# Shaping a nanobody against PqqD

The target is PqqD, a pyrroloquinoline quinone biosynthesis protein from unclassified Theionarchaea, possibly just one domain of it.

Target sequence: MKAKLRKGVRIRPEAFGGVVQIKDGGAFQVDPIGFDIISQIKEGIEIDHIIKNMKEKYEDSPKVEEDIHKFTQKLVEEGVIEIEKE

Starting nanobody: QVQLVESGGGLVQAGGSLRLSCAVSGRTSDVNIIGWFRQAPGKEREFVAGIRWSDGSTYVADSAKGRFTISRDNAKNSVYLQMDSLKPEDTALYYCAALTSPFIIDFDKPDGYDYWGQGTQVTVSS

Co-folded model of the target and the binder:
Amino acid sequence: MKAKLRKGVRIRPEAFGGVVQIKDGGAFQVDPIGFDIISQIKEGIEIDHIIKNMKEKYEDSPKVEEDIHKFTQKLVEEGVIEIEKE
Amino acid sequence: QVQLVESGGGLVQAGGSLRLSCAVSGRTSDVNIIGWFRQAPGKEREFVAGIRWSDGSTYVADSAKGRFTISRDNAKNSVYLQMDSLKPEDTALYYCAALTSPFIIDFDKPDGYDYWGQGTQVTVSS
């Protein structure tokens, strides 16, 4: 499953993690883990590979996969990313 | 699932104080942020204050800064909104809401919150 940033979304690294700016929806802040995930999406890395990368980086557990799915679904709902077909 | 129950609303004279409570139950380990929102008749829901579940960090809307304080009781899974120096324009239905998505540090838009209480009415008379 592959996602991309929606048009008009901007991300900016910060010491606390990062800021996500939505063209028509304002902005919110993420921690370093959230920013890492969004940055990988921006680079075109598939969600399954992002999960693998984060499990290797932090902890190989079902919790990591669950959290990434929750986060990416929230990003879709808020208009930050969209799921690409095929 | 997270359940939220607000209490503490009522009628108060301008200049007075109220303390709202939000009882948080269910899968409280899923909670990232608890926020208070309010909605006056004919207006959209407006962020008032929020608290991060993990470390108690708070953020408060400009309209409430200096008058309202958000806090958490570590033992009770409860969040409080202390409202001082109340004005008639604070009259609204006040909602407690939970954001359960991980990795988010703050979020002051209603659309980001996954679970909502039923609301408690605050009416400030002049």

The site combines a strand carrying target Phe28, Gln29 and Val30 with helices bearing Ile33, Ile37, Lys70, Phe71, Lys74 and Glu78. The nanobody meets it mainly through its CDR3 loop, which holds every mutated position from 99 onward. Numbering runs sequentially along each chain, not by an antibody scheme.

All structures and binding outcomes here are computed predictions, with no assay behind them. Each design is compared with the template, the best design so far, and its mutations are kept only if it takes over that role.

## The loop along the strand

What does S29F+D106P do? It is predicted to be strongly deleterious, and no reliable pose emerges. Binder Ser29, in CDR1, had no steady contact, whereas Asp106 hydrogen-bonded to the backbone of target Gln29. Proline may disrupt that arrangement, though either mutation could be responsible.

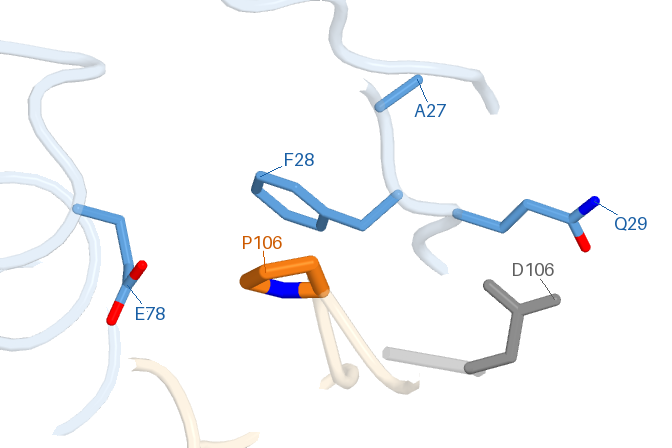
D106P laid onto the template's pose near target Phe28 and Gln29, with the old side chain gray, the new one orange and target residues blue. The close-ups each come from a single predicted structure, whose polar contacts are dashed; a bond that most other predictions lack is treated as absent in the text.

How does P102R+I104Q fare? This pair is also predicted to be strongly deleterious, leaving the pose uncertain. Binder Pro102 rested against target Asp67 and Lys70, and Ile104 against Phe28. Flexible polar residues may be poor substitutes for that packing.

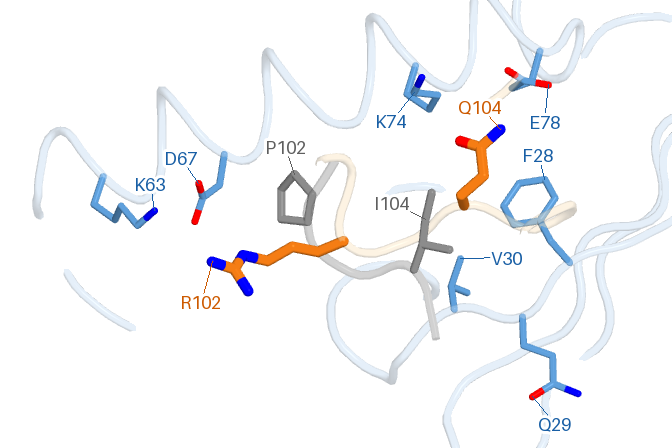
P102R+I104Q laid onto the template's pose near target Phe28, Asp67 and Lys74.

What about I105L+P110R? It is predicted to be beneficial and becomes the template. Leu105 keeps isoleucine's packing against target Phe16, Gln29, Val30 and Asp31, and its backbone bond to Gln29. Position 110 has no steady partner before or after. Elsewhere, binder Arg52 gains a salt bridge to target Asp31 while Asp114 loses one to Lys74, so the contacts offer no clear explanation.

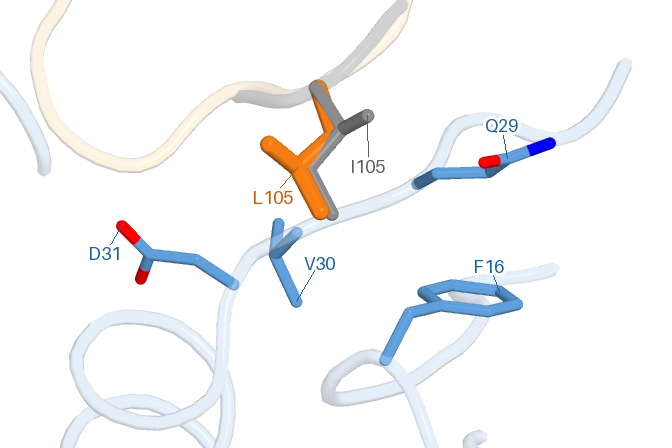
I105L beside target Phe16, Gln29, Val30 and Asp31.

## The helical pocket and its rim

What happens with F103Y? The change is predicted to be neutral. Like phenylalanine, tyrosine nestles among target Ile33, Gly34, Ile37, Asp67 and Phe71 and pairs its backbone with Asp31. The hydroxyl apparently adds little.

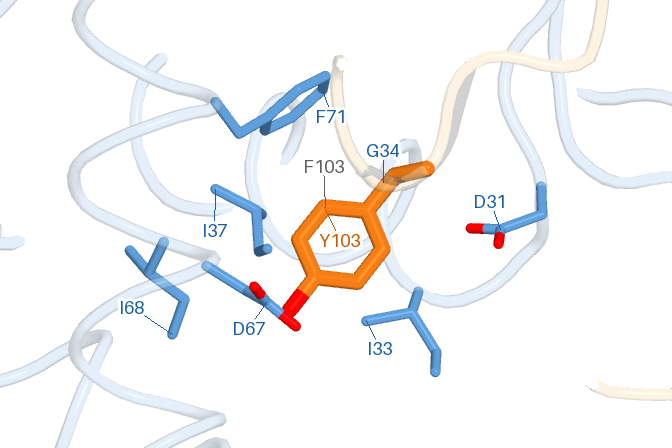
F103Y among target Asp31, Ile33, Ile37 and Phe71.

How does P102A+D106E compare? It is predicted to be strongly deleterious. Ala102 keeps target Asp67 but loses Lys70 and Phe71, which proline touches in this template. Glu106 retains the hydrogen bond to target Gln29 but stops packing against it. Either loss could matter.

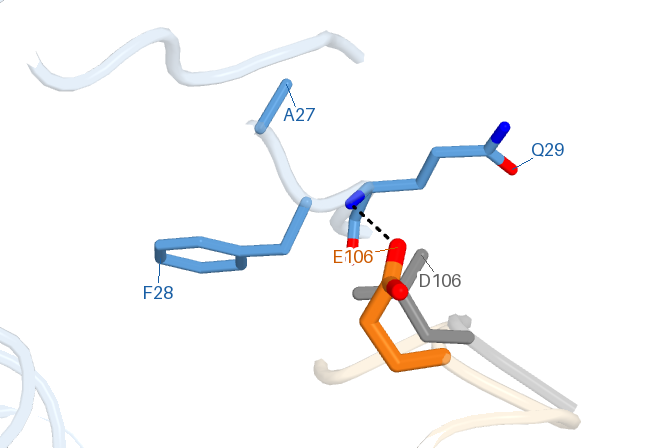
D106E beside target Ala27, Phe28 and Gln29.

What comes of S101T+D111P? The pair is predicted to be beneficial and is carried forward. Binder Ser101 only grazed the target, but Thr101 packs against Phe71 and Lys74. Pro111 meets target Phe28, Lys74 and Glu78, where aspartate had no steady contact. Salt bridges form from binder Arg110 to Glu78 and Asp114 to Lys74, while Arg52's disappears. The added packing plausibly helps, but the credit cannot be divided.

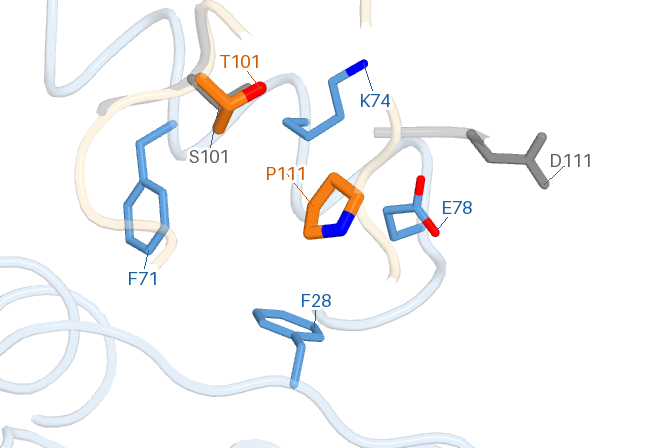
S101T+D111P near target Phe28, Phe71, Lys74 and Glu78, with the old binder laid onto the new pose.

And P102L+D106Y? It is predicted to be strongly deleterious, with no dependable pose. Larger side chains may not fit where binder Pro102 met the helix and Asp106 met the strand.

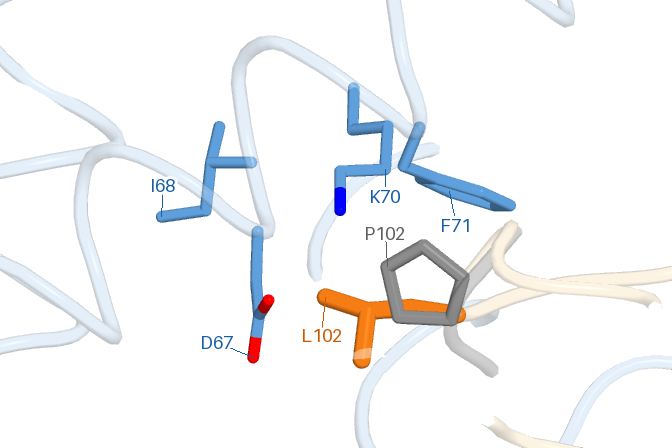
P102L laid onto the template's pose near target Asp67, Lys70 and Phe71.

What does F103W+I104Y bring? The effect is predicted to be neutral. Trp103 adds target Ile68 to its neighbors, and Tyr104 reaches beyond Phe28 to Phe71 and Lys74, while binder Pro111 loses Phe28. There seems to be room for larger rings, but no net reward.

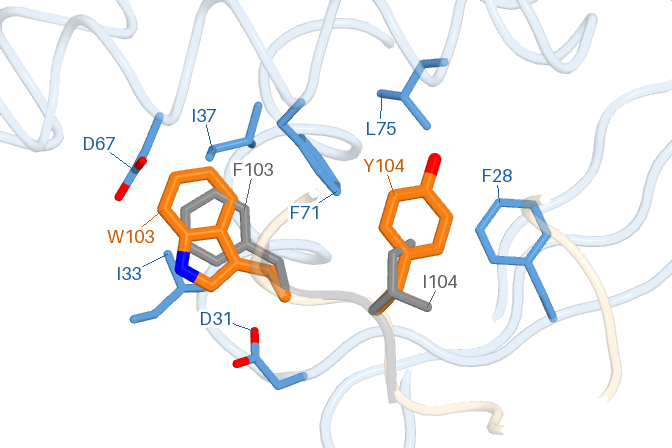
F103W+I104Y among target Phe28, Ile33, Ile37 and Phe71.

How about T101P+L105G? This design is predicted to be strongly deleterious and has no trustworthy pose. Glycine removes the leucine side chain that covered target Phe16 and Val30, while proline may distort the loop where Thr101 met Phe71 and Lys74.

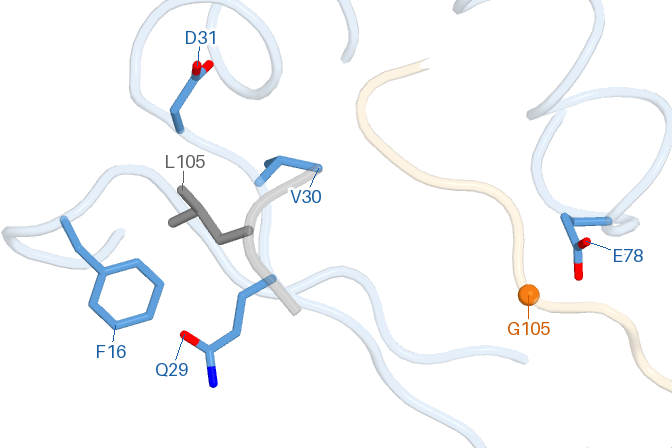
L105G laid onto the template's pose near target Phe16, Gln29, Val30 and Asp31.

## The strand edge and nearby charges

What does D106T do? It is predicted to be beneficial, giving a new template. Thr106 keeps aspartate's contact with target Phe28 and its hydrogen bond to the Gln29 backbone, though not its packing on Gln29. Binder Ile104 now reaches target Phe71, Arg110 bridges to Asp24, and Gly112 bonds to Lys74. A compact, uncharged hydrogen-bonding residue may let the loop settle better.

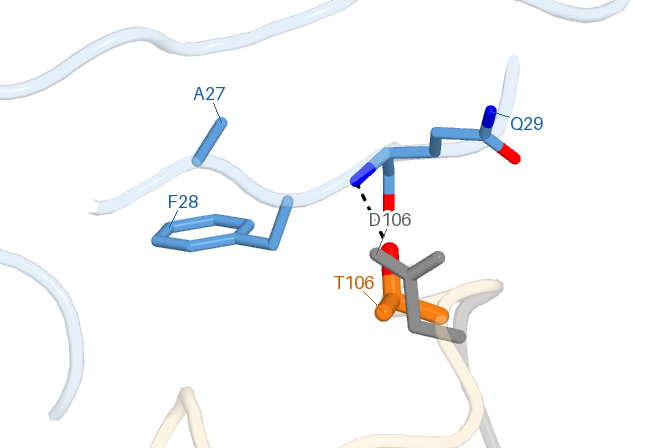
D106T beside target Ala27, Phe28 and Gln29.

Where does P102Y+F103K lead? It is predicted to be strongly deleterious, and the pose becomes unreliable. Burying lysine in the largely nonpolar pocket that held binder Phe103 is probably costly, although losing Pro102 may also contribute.

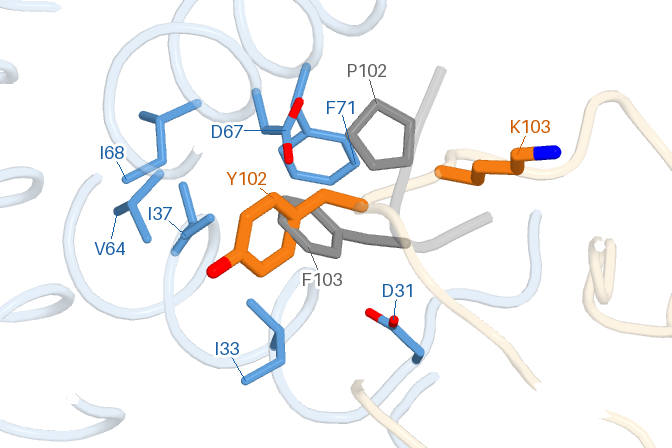
P102Y+F103K near target Ile33, Ile37, Asp67 and Phe71.

What about P102R+R110H? The combination is predicted to be deleterious. Arg102 keeps target Asp67, loses Lys70 and approaches the like-charged Lys63. His110 has no steady contact, giving up arginine's salt bridges to target Asp24 and Glu78.

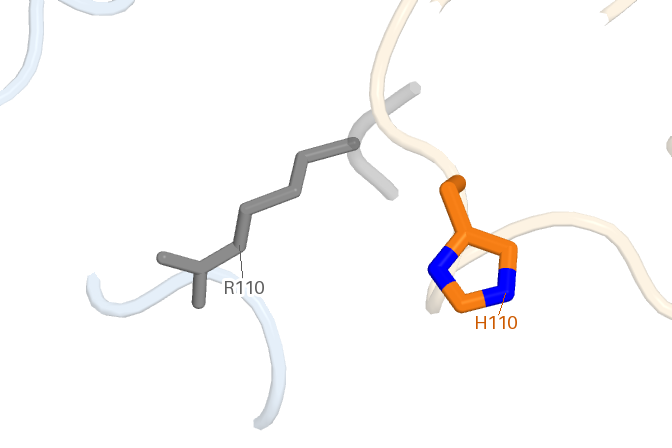
R110H with the old binder laid onto the new pose and no target residue near enough to draw.

How does L99M+T106I turn out? It is predicted to be strongly deleterious. Binder Leu99 only brushed target Lys74, and methionine finds no steady partner. Ile106 touches target Gln29 but loses Phe28 and the hydrogen bond. The missing hydroxyl is a plausible cause, though it is not tested alone.

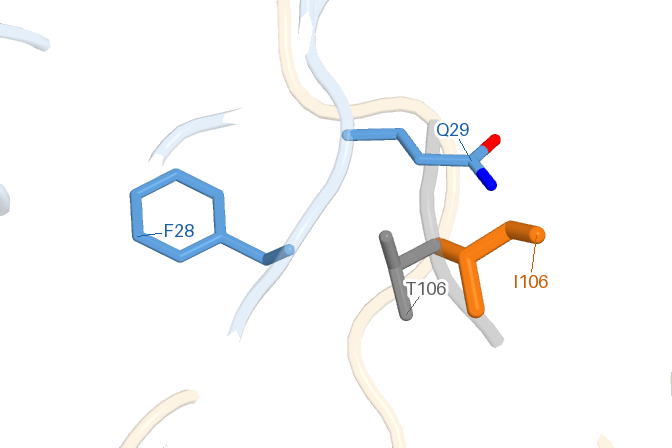
T106I beside target Phe28 and Gln29.

## Around target Lys74 and Glu78

What is the effect of P111E? It is predicted to be deleterious. Proline packed against target Phe28, Lys74 and Glu78, whereas glutamate only skims the latter two. With the earlier aspartate also unengaged, this spot seems to prefer a compact nonpolar ring to an acid.

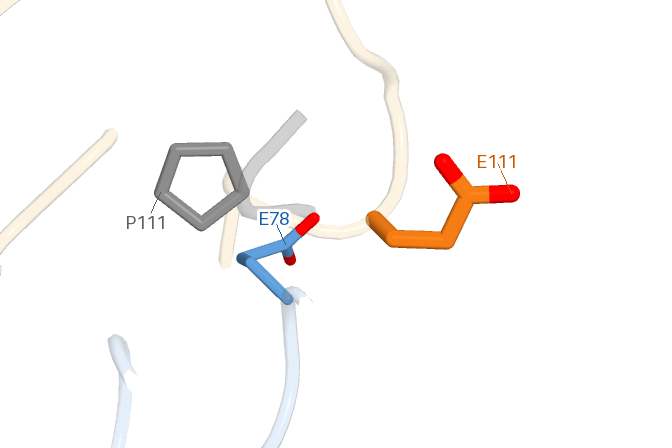
P111E near target Glu78, with the old binder laid onto the new pose.

And R110T? This mutation, too, is predicted to be deleterious. Thr110 loses the salt bridges to target Asp24 and Glu78 and the hydrogen bond to the Glu78 backbone. As the only change, it suggests that arginine's reach and charge matter in this template.

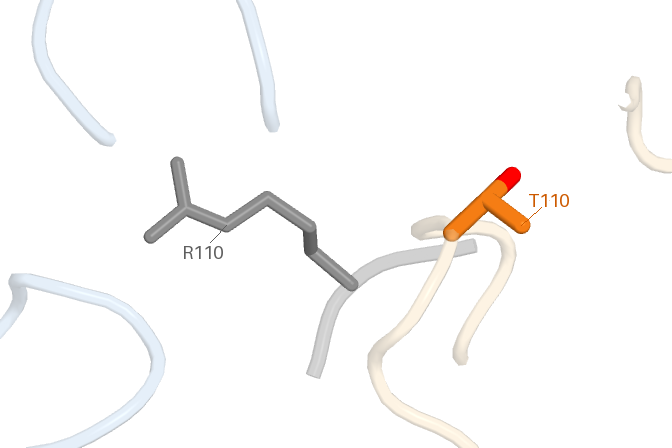
R110T with the old binder laid onto the new pose and no target residue near enough to draw.

What happens with T101W+P102I? The pair is predicted to be strongly deleterious. Trp101 extends threonine's contacts to target Phe28, Leu75 and Glu78, but Ile102 loses Lys70, and binder Arg110 lets go of Asp24. A broader footprint at one position may come at the expense of the loop's overall fit.

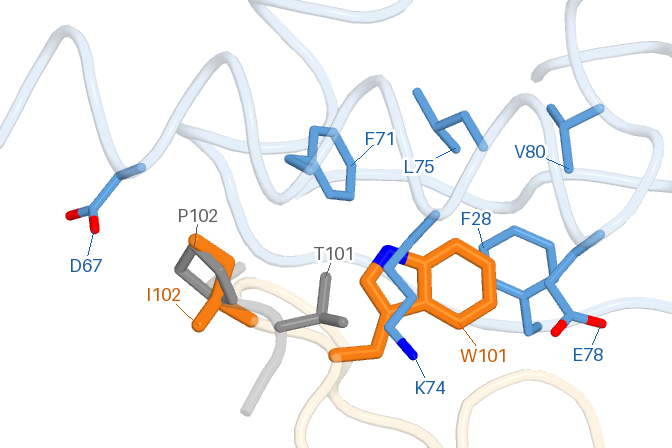
T101W+P102I among target Phe28, Asp67, Phe71, Lys74 and Glu78.

How does T100H+G112I fare? It is predicted to be deleterious. Binder position 100 only grazes target Lys70 either way. Ile112 keeps glycine's backbone bond to target Lys74 but trades the one to Glu78 for packing, and Arg110 loses its salt bridges. The added side chain may crowd this turn.

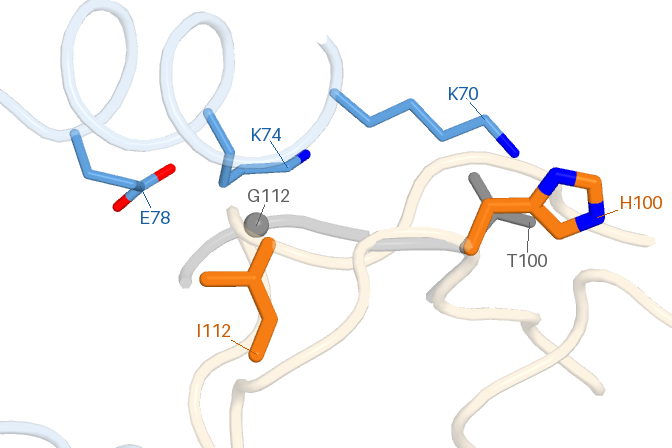
T100H+G112I near target Lys70, Lys74 and Glu78.

What does L105A+G112A do? It is predicted to be strongly deleterious. Ala105 keeps the backbone bond to target Gln29 but no longer reaches Phe16 or Asp31. Ala112 loses glycine's backbone bonds to target Lys74 and Glu78, and binder Arg110 again loses its salt bridges. Both mutations plausibly contribute.

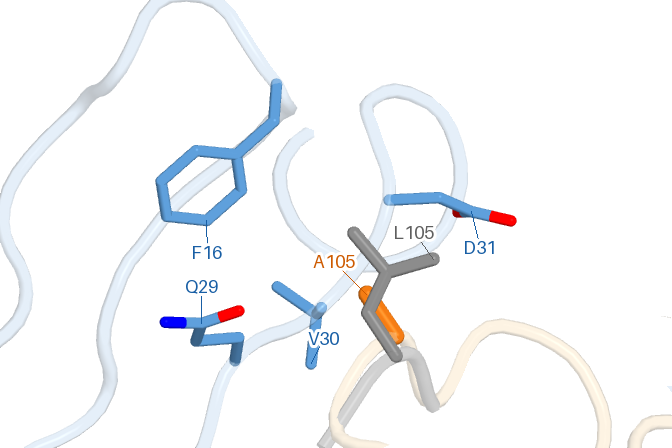
L105A beside target Phe16, Gln29, Val30 and Asp31.

## What this target wants

The best design carries S101T+I105L+D106T+P110R+D111P. It is predicted to be far better than the starting nanobody, with a confidently modelled interface.

Its sequence: QVQLVESGGGLVQAGGSLRLSCAVSGRTSDVNIIGWFRQAPGKEREFVAGIRWSDGSTYVADSAKGRFTISRDNAKNSVYLQMDSLKPEDTALYYCAALTTPFILTFDKRPGYDYWGQGTQVTVSS

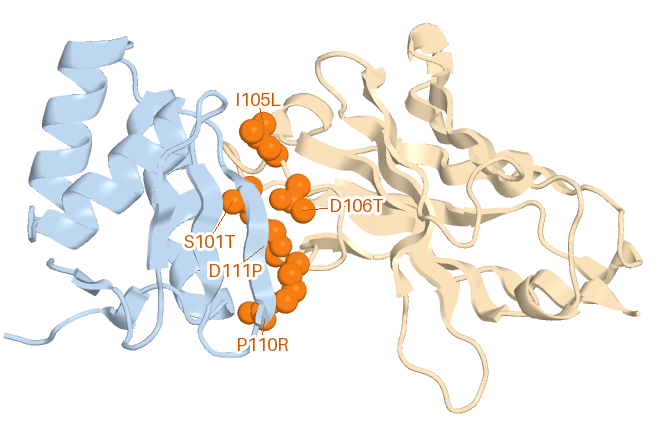
The whole final complex, with the target pale blue, the binder pale orange and side chains that differ from the start as orange spheres.

The predictions favor an aromatic residue at binder position 103, in the pocket formed by target Ile33, Ile37 and Phe71. Along the strand, they favor Ile104 against target Phe28, a leucine-sized side chain at 105 reaching Phe16, and a small hydrogen-bonding threonine at 106 beside Gln29. Against the helix, they favor compact binder residues, Thr101, Pro102, Pro111 and Gly112, with Arg110 reaching target Asp24 and Glu78.

They disfavor an acid at binder position 111 and losing the arginine at 110. Replacing Pro102 or Gly112, shrinking Leu105, putting a charge at 103 and removing the polar group at 106 also look unwise, although each is seen only alongside another mutation.